Researcher: The target is an ATP-independent chaperone of the alpha-crystallin/Hsp20 family from Candidatus Moduliflexota, possibly just one domain of it.

Target sequence: MPVIIKWNPTDDLFVLNETFSQMLDQVSNIFQQRKTPETSSAWAPIADMYETDNAFILHIELAGIDKETLEILFQEGALMIRGKRPFNAHMQSAKIHRIERMYGLFQRTFWIPAPVEAQTITASYDRGILNIYLPKLTHPDVEQVKIPITFK

Starting minibinder: MSARRRRILRKIRELLREVYREGKEIAKSNLDKDDKLIAVFFAFADLYYQAKDAIFMYPGDKEAEELFKEVVERFLEIVEEIKSQ

Modeller: Every structure and every change in binding here is predicted, not measured.

Researcher: Verdict on Y48H/E65R in the binder?

Modeller: Beneficial, by prediction, so this mutant becomes the template. On helix 2, H48 keeps the tyrosine's hydrogen bond to target N17 and its packing against F20. On helix 3, R65 still touches target L13 and adds salt bridges to D11 and D12. Reversing the charge beside those acids plausibly helps, though neither edit appears alone.

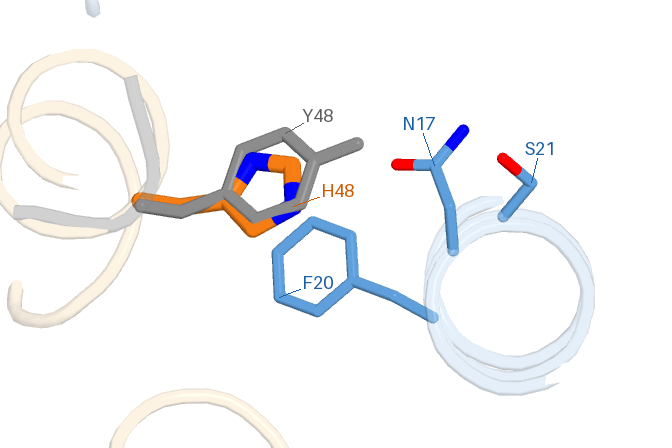
Y48H beside target N17, F20 and S21, with the old side chain gray, the new one orange and target residues blue. In every panel, a dashed line is a polar contact in that particular model; the discussion ignores those that don't recur across predictions.

Researcher: I'm thinking about Q50R/F56Y. Worth it?

Modeller: Probably not; binding is predicted to fall sharply. Both sit on helix 2. Q50 lies against target T109 and W111, hydrogen bonding to the tryptophan, whereas arginine bonds to T109 instead. Y56 gives up the phenylalanine's contact with target I5. Binder helix 1 also loses contacts, so the disturbance seems to spread.

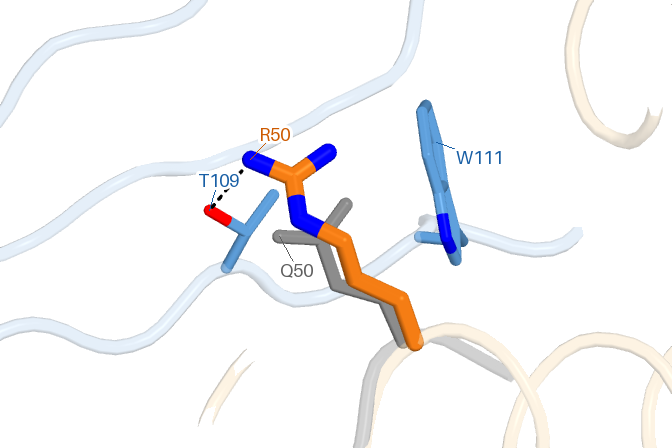
Q50R with target T109 and W111.

Researcher: Before I put D46Y/R65K on the order sheet, does it hurt binding?

Modeller: Yes, predicted binding suffers badly, and no reliable bound arrangement emerges. D46, on helix 2, hydrogen bonds to both backbone and side chain of target T109. A bulky tyrosine is unlikely to reproduce that. Lysine keeps the charge at 65, so I suspect D46Y more.

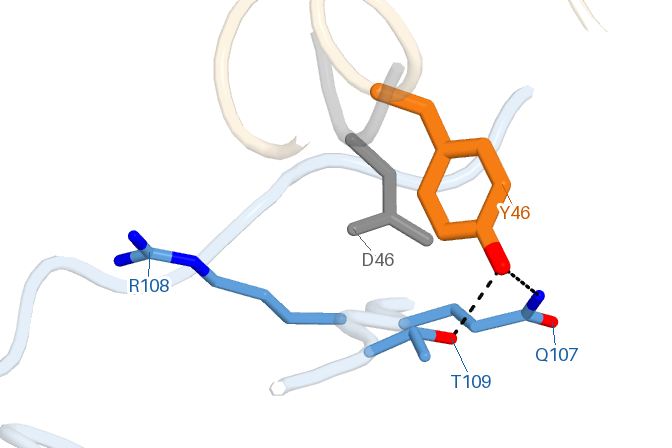
D46Y with target Q107, R108 and T109.

Researcher: Would one anticipate A39L/D53E to bind less well than the template?

Modeller: Yes, much weaker binding is anticipated, with no trustworthy placement. On helix 2, A39 only grazes target S41, while D53 hydrogen bonds to the backbone of target W111. Leucine adds bulk and glutamate adds length, but the contacts cannot say which matters.

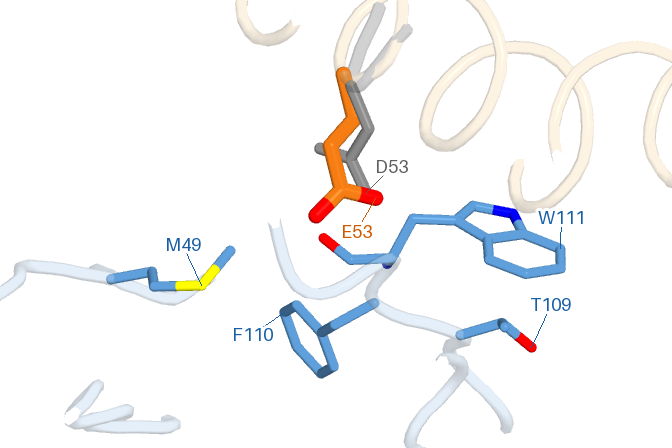
D53E laid onto the template's pose, with target M49, T109, F110 and W111.

Researcher: Verdict on K11Y/D46R?

Modeller: Strongly detrimental in the prediction. On helix 1, Y11 still leans on target W111 but cannot keep the lysine's salt bridge to E76. R46 abandons target T109 for Q107 and the backbone of A42. It also replaces an acid beside target R108 with a positive charge, probably a poor match.

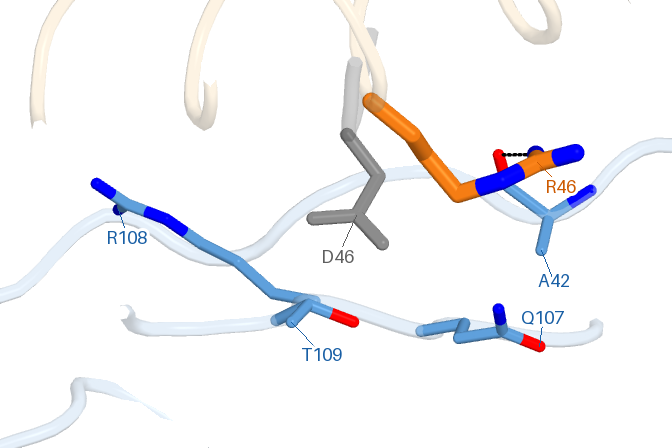
D46R with target A42, Q107, R108 and T109.

Researcher: Is D35N/K52A worth making?

Modeller: Not for binding; little change is expected, and the template stays. On helix 2, N35 forfeits the aspartate's salt bridge to target R34. K52 only brushes target W7 and N17, so alanine removes little. Binder E22 gains a hydrogen bond to target S41, so the salt bridge may be either dispensable or compensated.

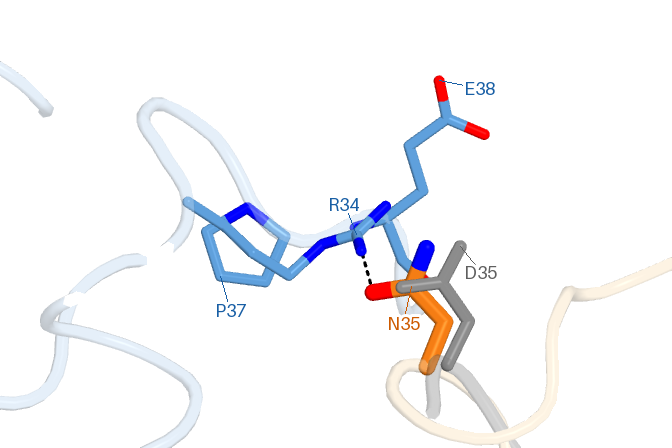
D35N with target R34, P37 and E38.

Researcher: If I order R4A/R7N, does binding suffer?

Modeller: No, it's predicted to be essentially neutral. These helix 1 arginines hydrogen bond to the target backbone, R4 at I112 and R7 at E76. Both bonds go, while binder D53 trades its bond to target W111 for a salt bridge with R108. Long, flexible side chains may earn little from such bonds.

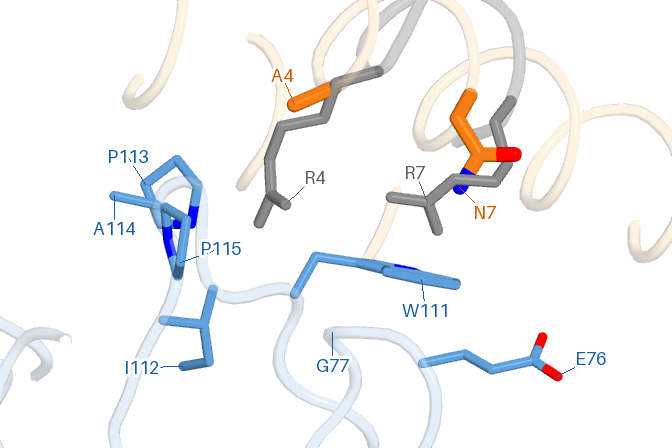
R4A/R7N with target E76, G77 and W111 through P115.

Researcher: Should one expect R4F/I55G to bind less well than the template?

Modeller: Yes, weaker binding is expected. F4 rests against target I112 and P113 but loses the backbone hydrogen bond. G55 gives up the isoleucine's packing on target L13, and glycine may destabilize helix 2. Since position 4 tolerates alanine, I lean toward I55G as the cause.

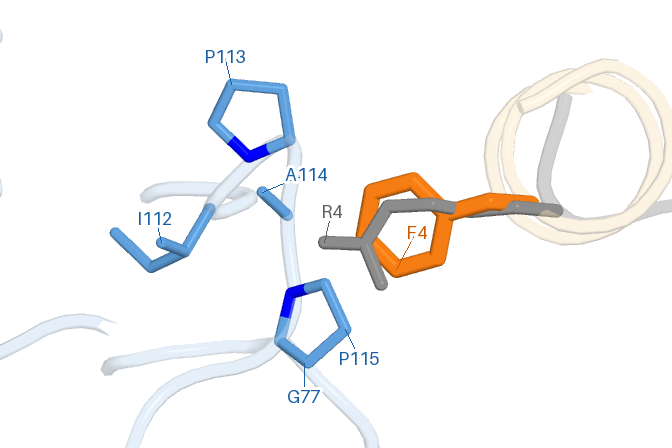
R4F with target G77 and I112 through P115.

Researcher: Verdict on K11G/F42Y?

Modeller: Predicted to be very detrimental. G11 loses both the salt bridge to target E76 and the packing on W111. On helix 2, Y42 keeps the phenylalanine's neighbors, including target F31, W43 and M102. Its hydroxyl may sit badly among those greasy residues, but the visible loss is at 11.

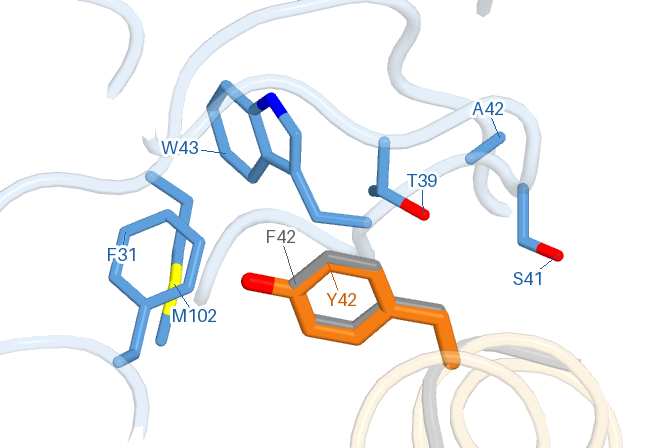
F42Y with target F31, T39, S41, A42, W43 and M102.

Researcher: I'm considering I8M/Y49L. Worth it?

Modeller: Not for binding, which is predicted to stay about level. On helix 1, methionine covers target W111 as isoleucine does. On helix 2, L49 lets go of target A44 but stays against R108. Nonpolar side chains seem adequate at both, though the template stays as it is.

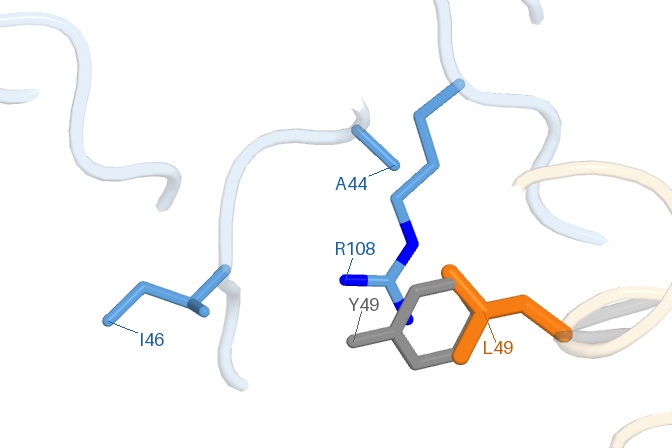
Y49L with target A44, I46 and R108.

Researcher: Before Q50K/V79I goes on the order sheet, does it hurt?

Modeller: Yes, severely by prediction; the binder finds no dependable position. V79I is a modest enlargement on helix 3, against target M23. Q50K swaps the neutral amide that bonds to target W111 for a charge. Given the Q50R mutant, that is the likelier problem.

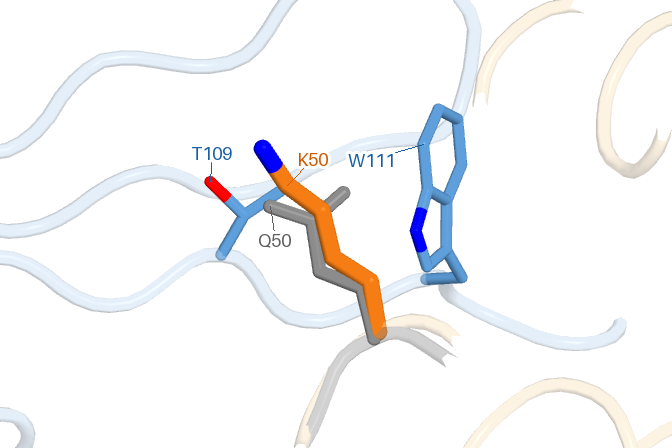
Q50K with target T109 and W111.

Researcher: Would one anticipate weaker binding from Q50D/L76S?

Modeller: Yes, far weaker binding is anticipated. The shorter D50 scarcely reaches target T109 and W111, and the hydrogen bond disappears. On helix 3, S76 touches target M23 in place of the leucine's contact with T19. Lost reach and lost hydrophobic bulk could both contribute.

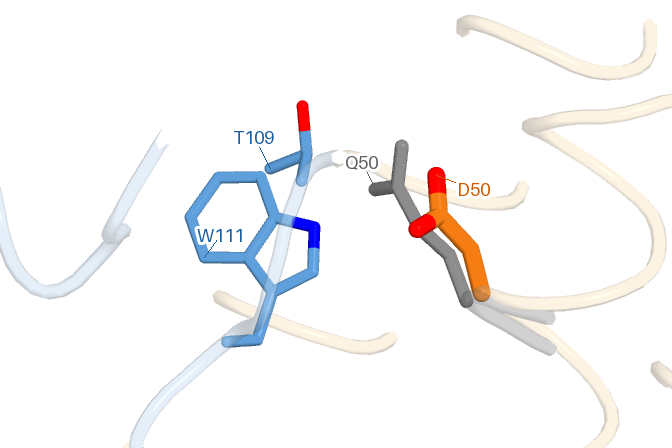
Q50D with target T109 and W111.

Researcher: Verdict on F42I/Q50T?

Modeller: Heavily detrimental, as modelled. I42 keeps target T39, S41 and A42 but loses F31, W43 and M102, suggesting that this pocket needs a ring's reach. T50 bonds to the backbone of target T109 and still touches W111, but without the glutamine's hydrogen bond to it.

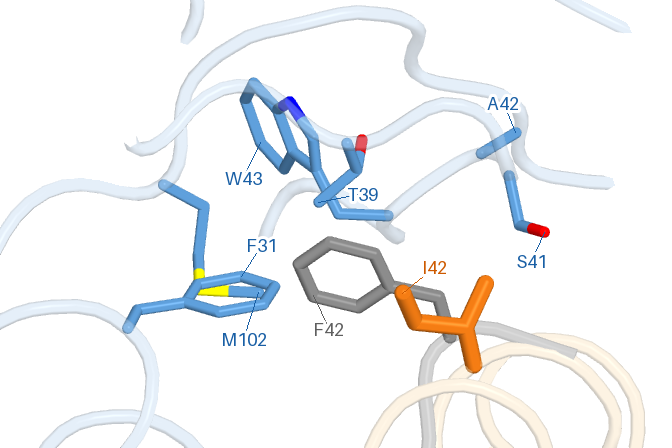
F42I with target F31, T39, S41, A42, W43 and M102.

Researcher: What about I8Y/Q50S? Worth it?

Modeller: Probably not; a steep fall in binding is predicted. Serine makes only glancing contact with target T109 and W111. Y8 still meets that tryptophan, but binder I12 no longer does. The snug fit around it appears to loosen.

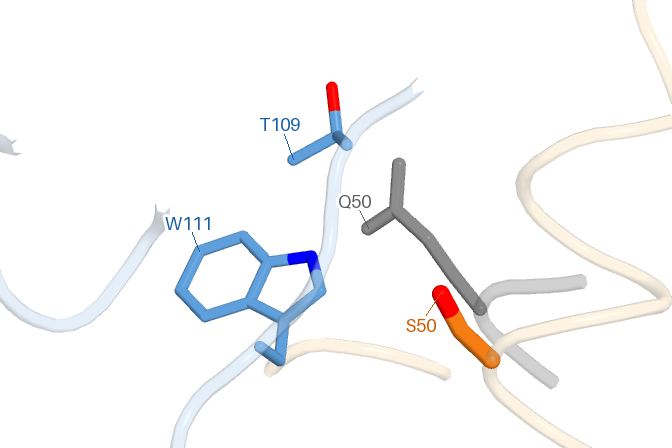
Q50S with target T109 and W111.

Researcher: Would ordering Y49K/M57F cost me binding?

Modeller: Yes, binding is predicted to suffer. K49 keeps the tyrosine's contacts with target A44 and R108 but brings a like charge close to that arginine. On helix 2, F57 retains the methionine's packing on target W111 and P113 and adds M49. Since leucine is tolerated at binder position 49, repulsion is a reasonable suspect.

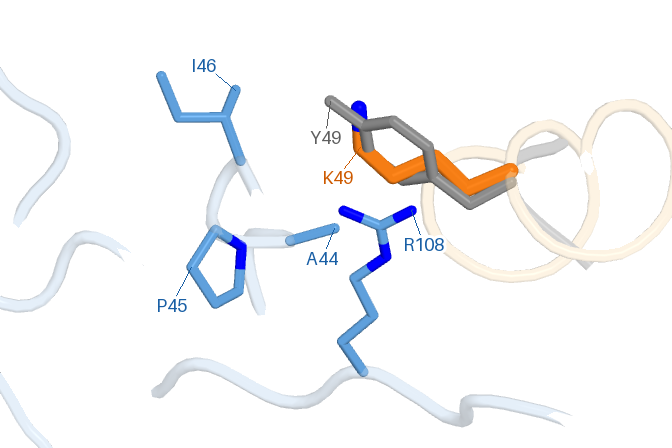
Y49K with target A44, P45, I46 and R108.

Researcher: Would one anticipate L37I/Q50F to bind less well than the template?

Modeller: Yes, much poorer binding is anticipated, without a credible bound structure. L37I only reshapes a helix 2 side chain that touches target I30. Phenylalanine at 50 is bulkier than glutamine and cannot replace its hydrogen bond to target W111, which seems the greater disruption.

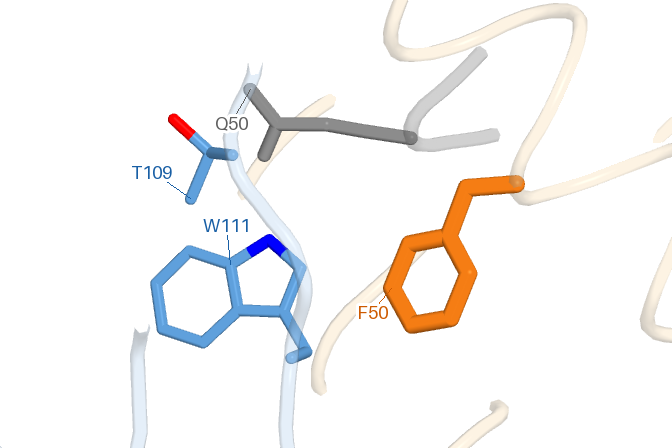
Q50F with target T109 and W111.

Researcher: Verdict on I8H/Q50D?

Modeller: Sharply detrimental in the prediction. H8 stays against target W111, but D50 hardly touches it, and binder I12 and D53 lose their packing and backbone bond there, respectively. Q50D now fares badly with different partner edits, which strengthens the case against it.

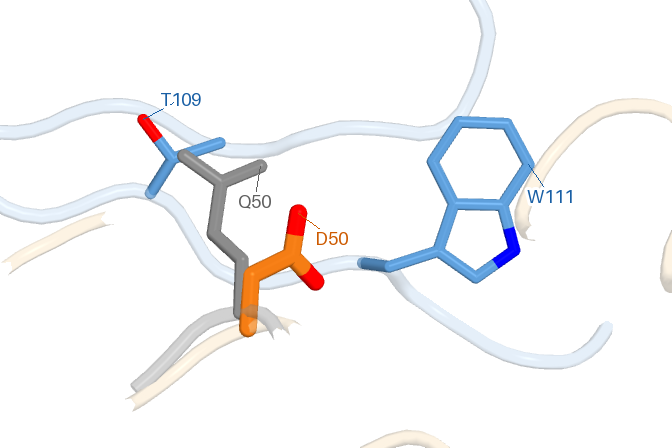
Q50D with target T109 and W111.

Researcher: I'm thinking about F41D/F75Y. Worth it?

Modeller: Not for binding; no real change is expected, so the template stands. On helix 2, D41 keeps target V27 but loses F20 and L24. On helix 3, Y75 preserves the packing on target F20 and M23. An acid facing this greasy helix should be costly. Binder R4 gains contacts around target P113 to P115, but the tolerance is not clearly explained.

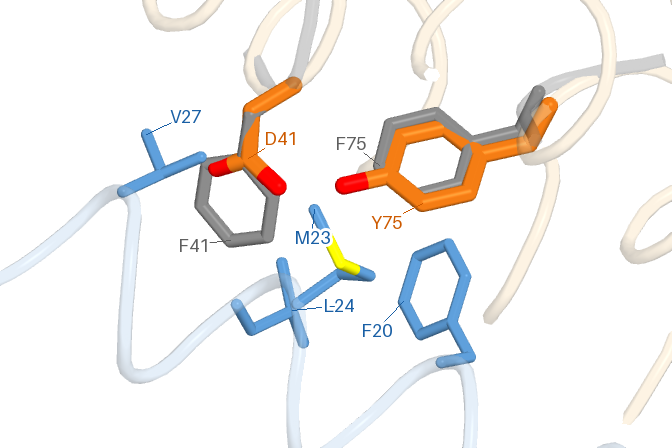
F41D/F75Y with target F20, M23, L24 and V27.

Researcher: Before I put R4W/A39K on the order sheet, does it hurt binding?

Modeller: No, it's predicted to help, and it becomes the template. W4 keeps the arginine's hydrogen bond to the backbone of target I112 and spreads over P113, A114 and P115. Broad aromatic rings generally suit prolines. K39 hydrogen bonds to target S40, where alanine barely met the loop. Either edit, or both, could supply the gain.

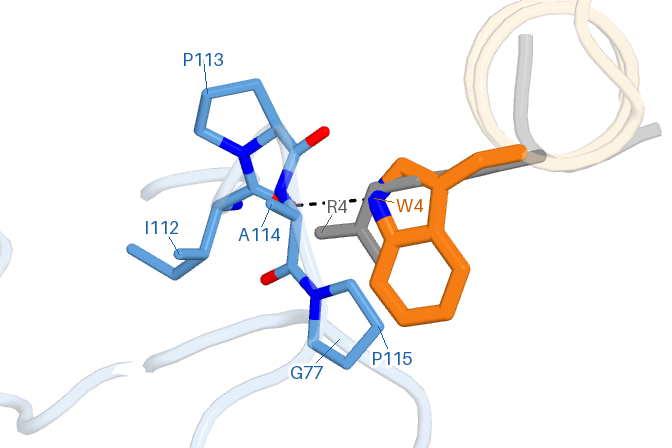
R4W with target G77 and I112 through P115.

Researcher: Which design comes out best overall?

Modeller: The one carrying R4W/A39K/Y48H/E65R, with a confidently modelled interface and better predicted binding than the start.

Final sequence: MSAWRRRILRKIRELLREVYREGKEIAKSNLDKDDKLIKVFFAFADLHYQAKDAIFMYPGDKEARELFKEVVERFLEIVEEIKSQ

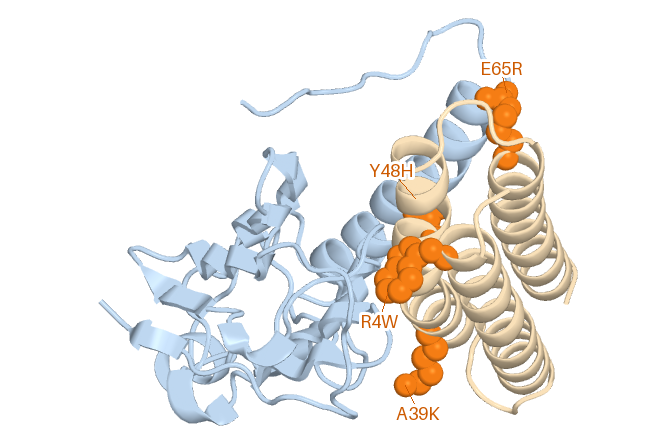
The final complex, with the target pale blue, the binder pale orange and side chains that differ from the start as orange spheres.

Researcher: So what does this target want from a binder?

Modeller: Every mutant pairs edits, so single positions are inferences. The predictions most consistently favor precise polar contacts along the target strand from R108 to W111. Keep binder D46 for T109 and Q50 for W111. Every mutant altering either falls steeply, whether the replacement at 50 is shorter, charged or aromatic.

They also favor surrounding target W111 with binder I8, I12 and M57, with K11 bridging to target E76. Binder F42 suits the pocket at target F31, W43 and M102, and I55 suits target L13. Binder F41 and F75 cover the target helix around F20 and M23, although 41 is surprisingly forgiving.

The predicted gains come with W4 over the target's proline-rich loop alongside K39 at target S40, and with H48 alongside R65 near the target's acidic D11 and D12, though those salt bridges do not persist in the final model. Avoid positive charge at binder 46 or 49 beside target R108, and glycine in place of helical side chains that touch the target.